The starting design is a 69-residue helical minibinder, modelled against a DUF6881 domain-containing protein from Bradyrhizobium.

Target: MTELPPSPSLGPPHSYFHAVWHAAREDEPVEWYDELDVEGYSIRCVRKYRDGRLEAHSYQSENWRDVMPEGPFPPTEDIDRNPEFSARDISKTEFEIPWSQANRSSTEPQSSGG

Starting design: MTMDEWRRLFEEDREEFLAAAREILRRLENGDESDPDARLDFIRFWFALNFLFGSGGIYRELLEEVRAQ

The two are predicted to dock like this:
Amino acid sequence: MTELPPSPSLGPPHSYFHAVWHAAREDEPVEWYDELDVEGYSIRCVRKYRDGRLEAHSYQSENWRDVMPEGPFPPTEDIDRNPEFSARDISKTEFEIPWSQANRSSTEPQSSGG
Amino acid sequence: MTMDEWRRLFEEDREEFLAAAREILRRLENGDESDPDARLDFIRFWFALNFLFGSGGIYRELLEEVRAQ
Repeated sequence: MTELPPSPSLGPPHSYFHAVWHAAREDEPVEWYDELDVEGYSIRCVRKYRDGRLEAHSYQSENWRDVMPEGPFPPTEDIDRNPEFSARDISKTEFEIPWSQANRSSTEPQSSGG
Repeated sequence: MTMDEWRRLFEEDREEFLAAAREILRRLENGDESDPDARLDFIRFWFALNFLFGSGGIYRELLEEVRAQ
């Protein structure tokens, strides 16, 4: 019986998550984007700060135990019920945008779409 | 407990932080549904560890301790 599988051994992506902390201070993450497996464990995440900076982390990082969210995520509706937070399920596309920006460390402004 | 109180304990009294966290987890694992605020306290604790402090495995260690008892 597997009690707590390590993040690197998790299954494929299953769902995508976005949360906002309305009272986050200037040096605290205001938003999280997460890619979750079928058990609710985070595979990849992006933290967004109030000044717009993005930090991306994944289970493949050497320091993943220090930077990745731990444990299965609570149900989205329970998080959203807490007035300090807002939470919602998002699409893979909504997750991939901040993920790509954070991993490239800036490079180019996005080109306008037509 | 509020997010400011969780932050203060984490920074100033880690022993009390861990004791409060362990108690919340123990009550939830035992199915103590008589206190509806316990779910809110757990959610605040979970966010405090994961969003504010980069828990370093603290949640997993506490959960394993509670389940082993």

The binder's third helix lies across the target's W21, W32, F73, P74, I79 and F85. Its first helix pairs charges with target R25 and E28, while the loop and helix that follow the third gather around target E70. All structures and binding effects here are computed, not measured in a laboratory.

Each round mutates the binder and compares the result with the parent, the best design so far.

Problem: Up, down or flat: where does F47I/N50L/L52M send predicted binding?

Solution: Down, and the variant has no reliable pose. In the parent, F47 rests on target I79 and F85, L52 on W21 and E28, and N50 hydrogen bonds to the E70 backbone. Leucine cannot supply that bond, which may be part of the cost. The starting design stays.

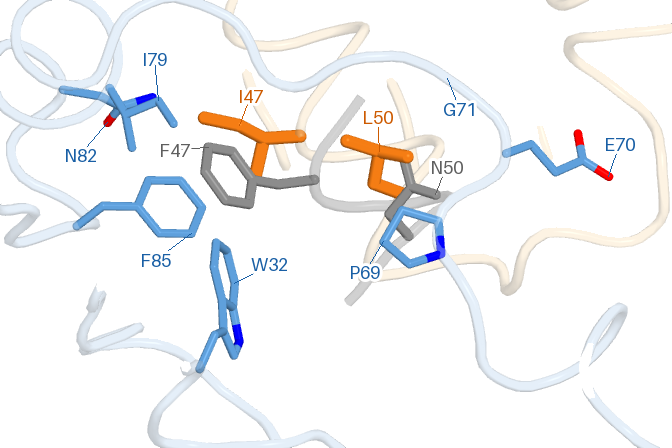
N50L and F47I near target P69, E70, I79 and F85, with old side chains gray, new ones orange and target residues blue. Each close-up shows one of several predicted models, with close polar atoms joined by dashes; the description keeps to bonds found in a majority of the models.

Problem: How would M3I/R39I/L40N/I43V change the binder's engagement with the target?

Solution: It strengthens predicted engagement. Binder position 43 previously packed against target D78; as valine it also reaches P74, I79 and F85, perhaps because a smaller side chain lets the helix settle closer. I39 trades a salt bridge with target D78 for packing, while I3 and N40 make only light contact. No mutation can take sole credit, and all four enter the new parent.

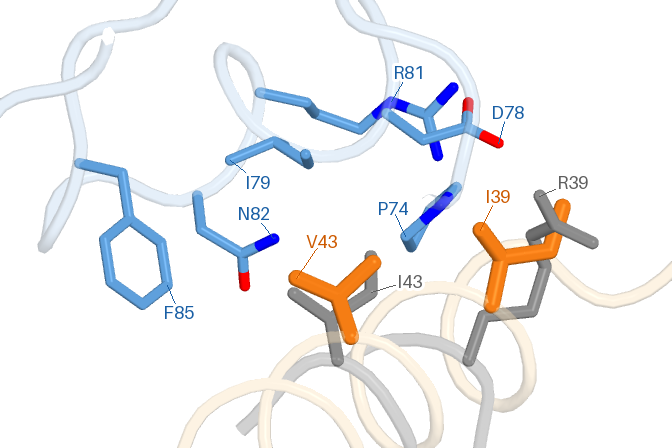
I43V and R39I with target P74, D78, I79 and F85.

Problem: Would R7Q/W46F/F47A/R60V disrupt binding?

Solution: Yes, predicted binding falls sharply, and no dependable pose emerges. The parent's W46 covers target F73, P74 and I79, and its F47 meets W21, W32 and F85. Shrinking both probably hollows out the interface, and glutamine cannot keep R7's salt bridge to target E28. The parent stands.

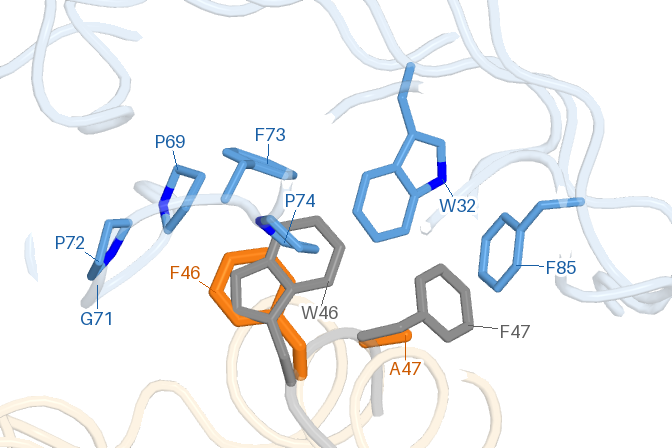
W46F and F47A with target W32, F73, P74 and F85.

Problem: Does I3F/V43I/F47H/I58K show higher predicted affinity than the parent?

Solution: No, far lower, with the binder's placement uncertain. Histidine puts a polar ring where F47 sat among target aromatics, and isoleucine adds bulk at the well-packed V43. Either could hurt; binder positions 3 and 58 had little contact to lose. Nothing carries forward.

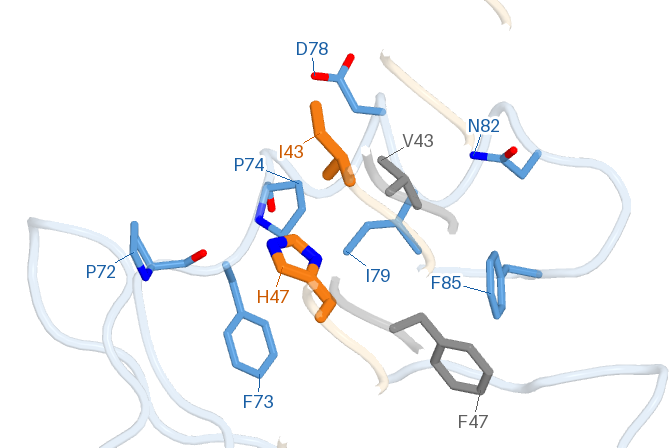
V43I and F47H laid onto the parent's pose, near target P74, I79 and F85.

Problem: What does N40S/V43N/F47L/F51L do to binding?

Solution: It severely impairs predicted binding and yields no trustworthy pose. The binder gives up the rings of F47 and F51, both of which lay against target W32, and puts a polar amide in V43's largely greasy site. Lost hydrophobic packing is a plausible cause. The parent is kept.

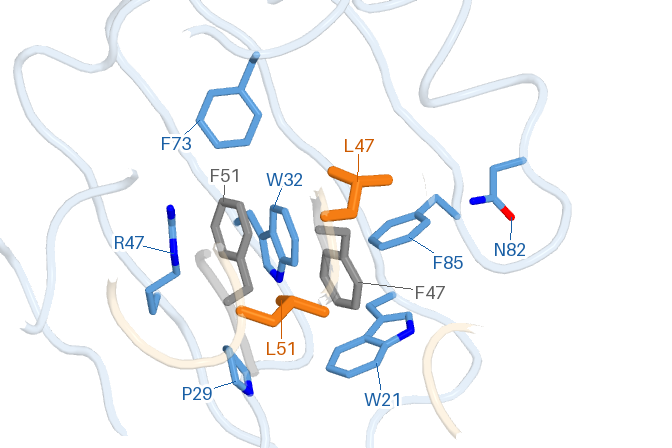
F51L and F47L with target W21, W32, F73 and F85.

Problem: Does F51Y/L52K/S55D move binding up, down or nowhere?

Solution: Down, by prediction. Y51 keeps target W32 but swaps P69 and F73 for W21 and E28. K52 forms a salt bridge with target E28, yet leaves W21 and approaches the positive R25. D55 loses serine's hydrogen bond to target E70, an unwelcoming neighbor for another acid. The parent holds.

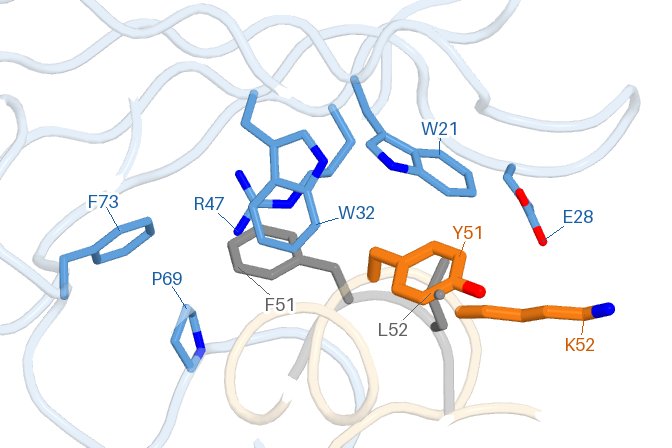
F51Y and L52K with target W21, E28, W32 and F73.

Problem: How would I3K/N40P/R44K/F51Q alter engagement?

Solution: It greatly weakens modelled engagement, leaving the pose unresolved. Proline at binder position 40 may distort the third helix. The variant also shortens R44, the salt-bridge partner of target E84, and removes the F51 ring from target W32, P69 and F73. All four mutations are dropped.

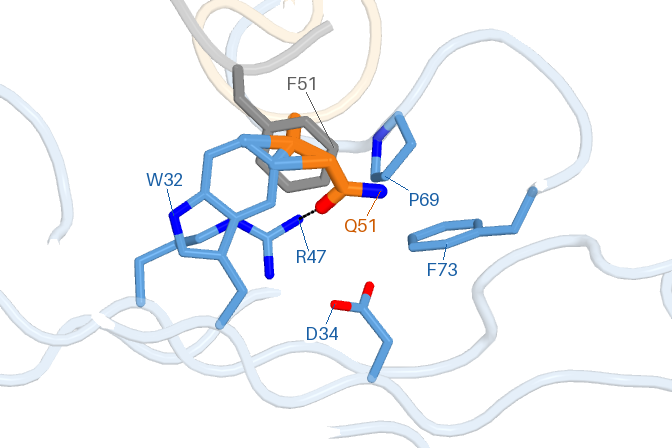
F51Q with target W32, P69 and F73.

Problem: Would R44S/F51K/G56K disrupt binding?

Solution: No, it enhances predicted binding. K51 still packs on target W32 and F73, adds a salt bridge to D34, and hydrogen bonds through its backbone to the target's R47. Lysine seems suited here, with a greasy stem for the rings and a charged tip for the acid.

Meanwhile, S44 replaces a salt bridge to target E84 with hydrogen bonds to N82 and E84. K56 pairs with target D66 and bonds through its backbone to E70, contacts glycine lacked. The three pass together into the new parent.

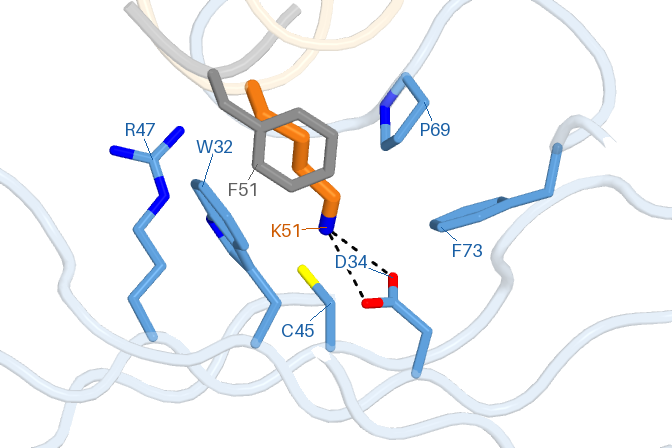
F51K with target W32, D34, R47 and F73.

Problem: Is N40Q/V43F/F47I/K56Y predicted to have better affinity than the parent?

Solution: No, much worse, and the pose shifts. F43 loses valine's contact with target D78, I47 leaves F73 and I79, and Y56 gives up the D66 salt bridge to lie against P5, W64 and R65. Q40 adds hydrogen bonding, but the reshaped helix face apparently fits less well. The parent remains.

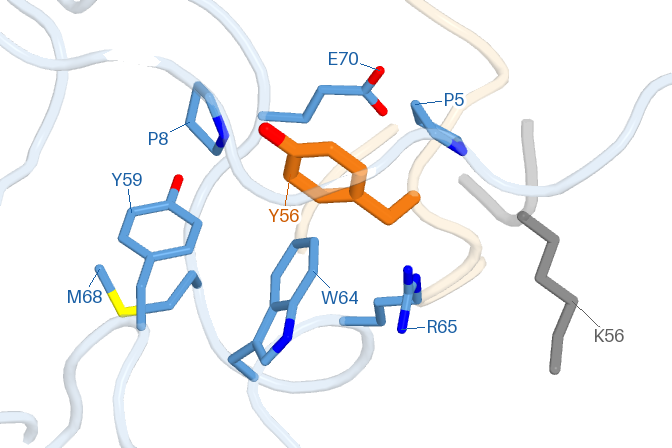
K56Y near target P5, W64, R65 and E70, with the parent laid onto the new pose.

Problem: What effect does D4P/V43R/S44E have on binding?

Solution: Predicted binding suffers badly, and no firm pose is found. Arginine brings a long, charged chain to V43's site by target I79 and F85. Glutamate puts an acid where S44 bonded to target E84, and proline cannot keep D4's salt bridge to target R25. Any could contribute, and none is retained.

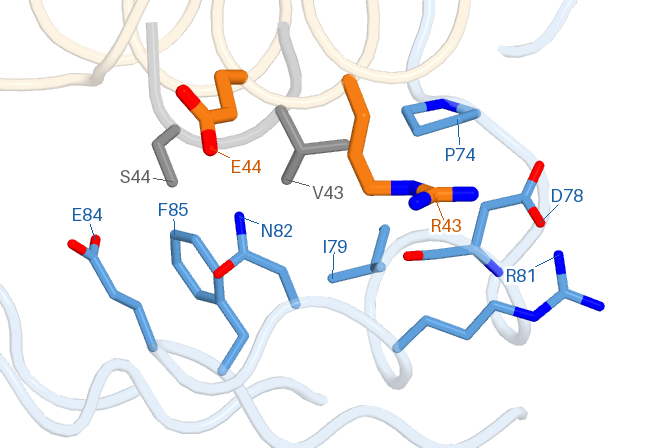
V43R and S44E with target I79, N82, E84 and F85.

Problem: Up, down or flat: how does D4M/R7I/N50Q/K51R affect binding?

Solution: The prediction is down. M4 and I7 forfeit the first helix's salt bridges to target R25 and E28, while Q50 preserves asparagine's contacts. R51 pairs with target E28 instead of D34 and leaves W32, as does binder L52. Keeping a positive charge need not keep its partner. The parent is unchanged.

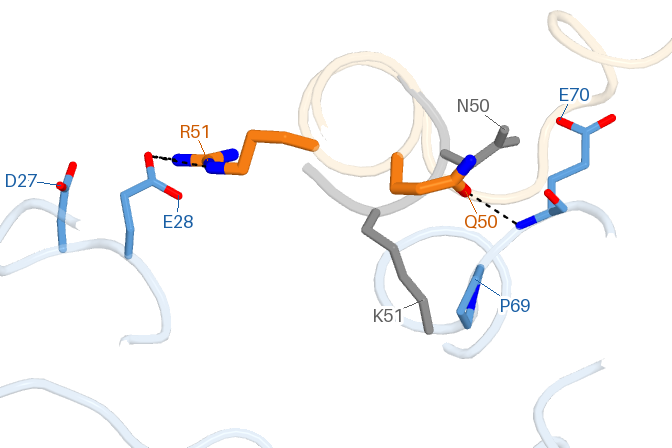
K51R and N50Q near target E28, P69 and E70, with the parent laid onto the new pose.

Problem: How would R7T/F47L/N50D/K56L change engagement?

Solution: Predicted engagement weakens drastically, with no convincing pose. Aspartate lacks the amide with which N50 likely donates its hydrogen bond to the target's E70 backbone. The F47 ring goes too, as do the charges that R7 and K56 offered target E28 and D66. The variant is set aside.

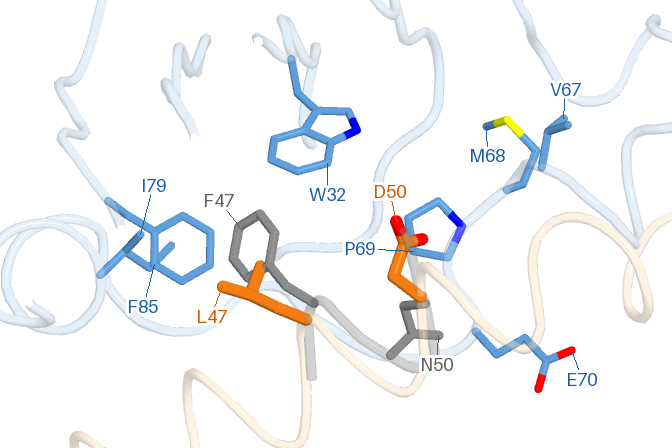
F47L and N50D laid onto the parent's pose, near target W32, P69, E70 and F85.

Problem: Would I39N/S44A/K51E disrupt binding?

Solution: Yes, heavily, according to the prediction. N39 still meets target D78, but A44 cannot keep serine's hydrogen bonds to target N82 and E84. E51 stays on target W32 and switches its salt bridge from D34 to R47, while binder S55 and K56 lose their bonds to target E70. The replacement charge pair seems insufficient to offset these losses. The parent stays.

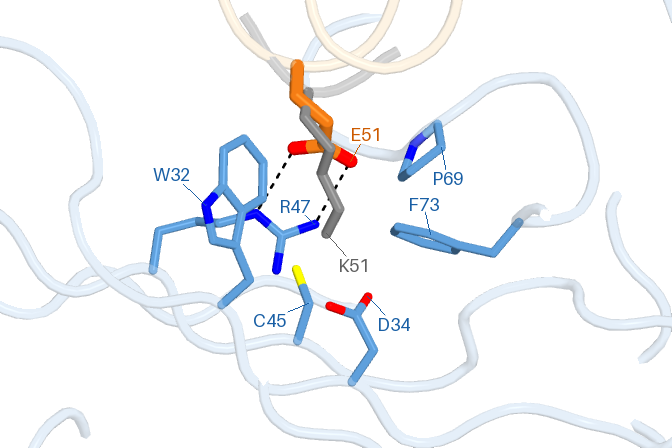
K51E with target W32, D34 and R47.

Problem: Does D4E/L28I/I58L/L63M show enhanced affinity over the parent?

Solution: Yes, predicted affinity rises, though the contacts do not explain why. E4 keeps aspartate's salt bridge to target R25 and even moves near the like-charged E28. Binder position 58 only grazes target E70, and positions 28 and 63 have no lasting target contact before or after. A subtle effect on the binder's own fold is possible. This becomes the parent.

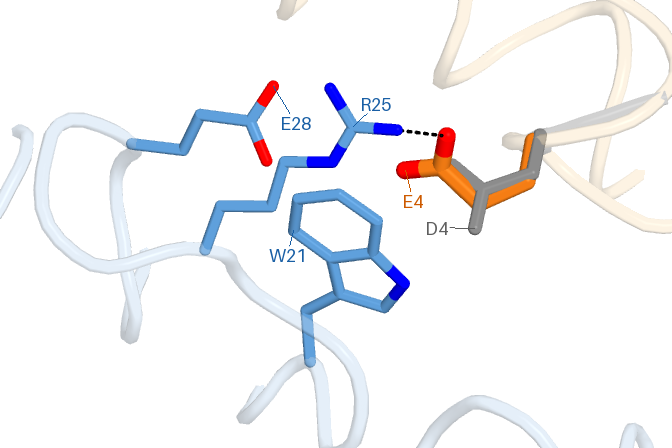
D4E with target W21, R25 and E28.

Problem: What does F42I/W46Q/K51F/L52M do to binding?

Solution: It strongly impairs predicted binding. W46 spread over target P69 and G71 through P74; glutamine keeps only P74 and the bond to the P72 backbone. I42 slips off target P74, and M52 off W21, P29 and W32. F51 covers that latter patch but has no charge for target D34. The thinner packing probably matters, and the parent is retained.

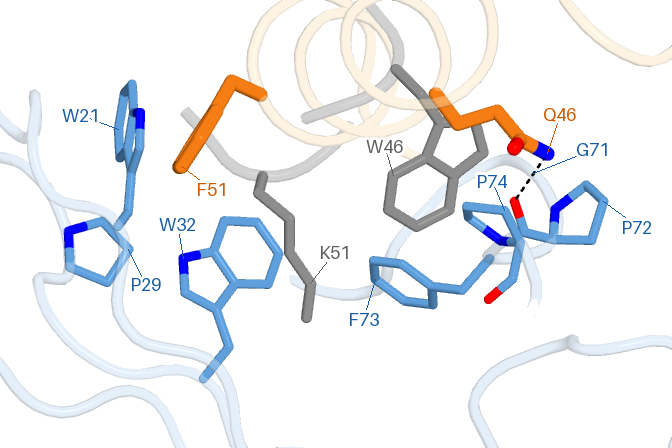
W46Q and K51F with target W21, W32, P72, F73 and P74.

Problem: Does I3L/E4D/N40L/L58K take binding up, down or nowhere?

Solution: Far down in the prediction, without a reliable pose. The parent's I3 now packs on target W21, E84 and F85, and its N40 on N82, so leucine may fit either site poorly. K58 adds charge at a previously hydrophobic binder position. Aspartate at position 4 served earlier parents, making it a weaker suspect. None carries forward.

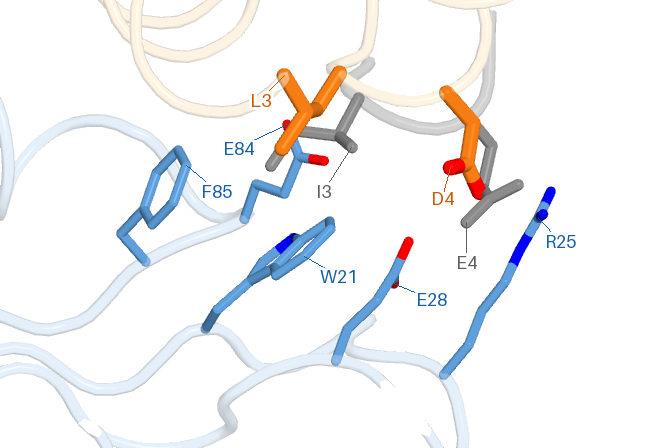
I3L and E4D with target W21, R25, E84 and F85.

Problem: How would E4Y/F42K/L58R/Y59F change engagement?

Solution: It weakens predicted engagement by a wide margin. Y4 packs on target W21, A23 and R25 and bonds to the R25 backbone, but sacrifices the salt bridge. K42 leaves target P74, F59 loses G71 and its backbone bond to E70, and R58 still only skims E70. Binder S44 and K51 also lose their links to target N82, E84 and D34, suggesting a wider loosening. The parent stands.

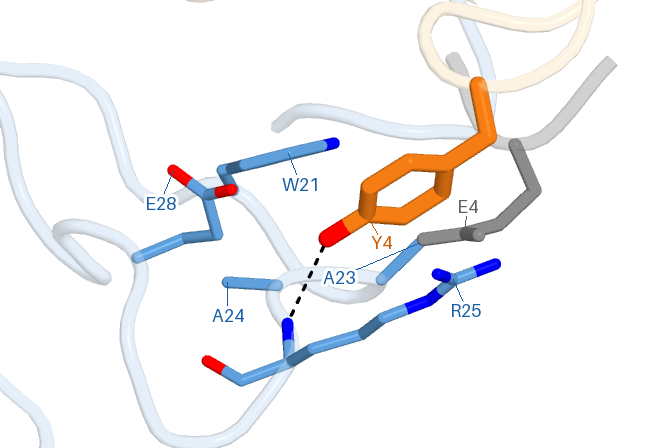
E4Y with target W21, A23 and R25.

The best design overall comes from round 14 and includes the mutations of rounds 2 and 8. Its predicted binding is far better than the start's, and its interface is modelled with confidence.

Final design: MTIEEWRRLFEEDREEFLAAAREILRRIENGDESDPDAINDFVSFWFALNKLFGSKGLYRELMEEVRAQ

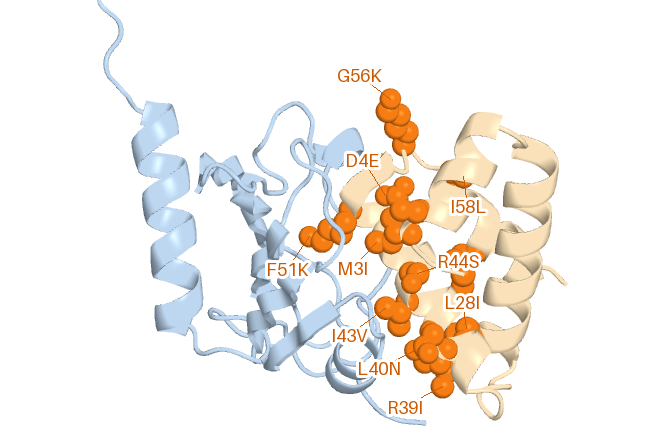
The final complex, with the target pale blue, the binder pale orange and side chains that differ from the start shown as orange spheres.

Because mutations always came in groups, preferences at single positions are inferences. The predictions favor a hydrophobic center on the binder's third helix: a compact valine at 43 against target P74, I79 and F85, tryptophan at 46 along the P69 to P74 loop, and phenylalanine at 47 against F17, W32, I79 and F85. Binder F42, L52 and I3 extend that packing to target P74, P29 and W21.

Around this center, the predictions favor well-placed polar groups: binder K51 lying on target W32 and reaching D34, S44 bonding to N82 and E84, and E4 and R7 pairing with R25 and E28. Target E70 is held by binder N50, S55 and the backbone of the residues that follow.

They disfavor the variants that shrink the aromatics at binder positions 42, 46 or 47, put bulk or polarity at 43, introduce helix prolines, or place acids at 44, 50 or 55, beside the target's own.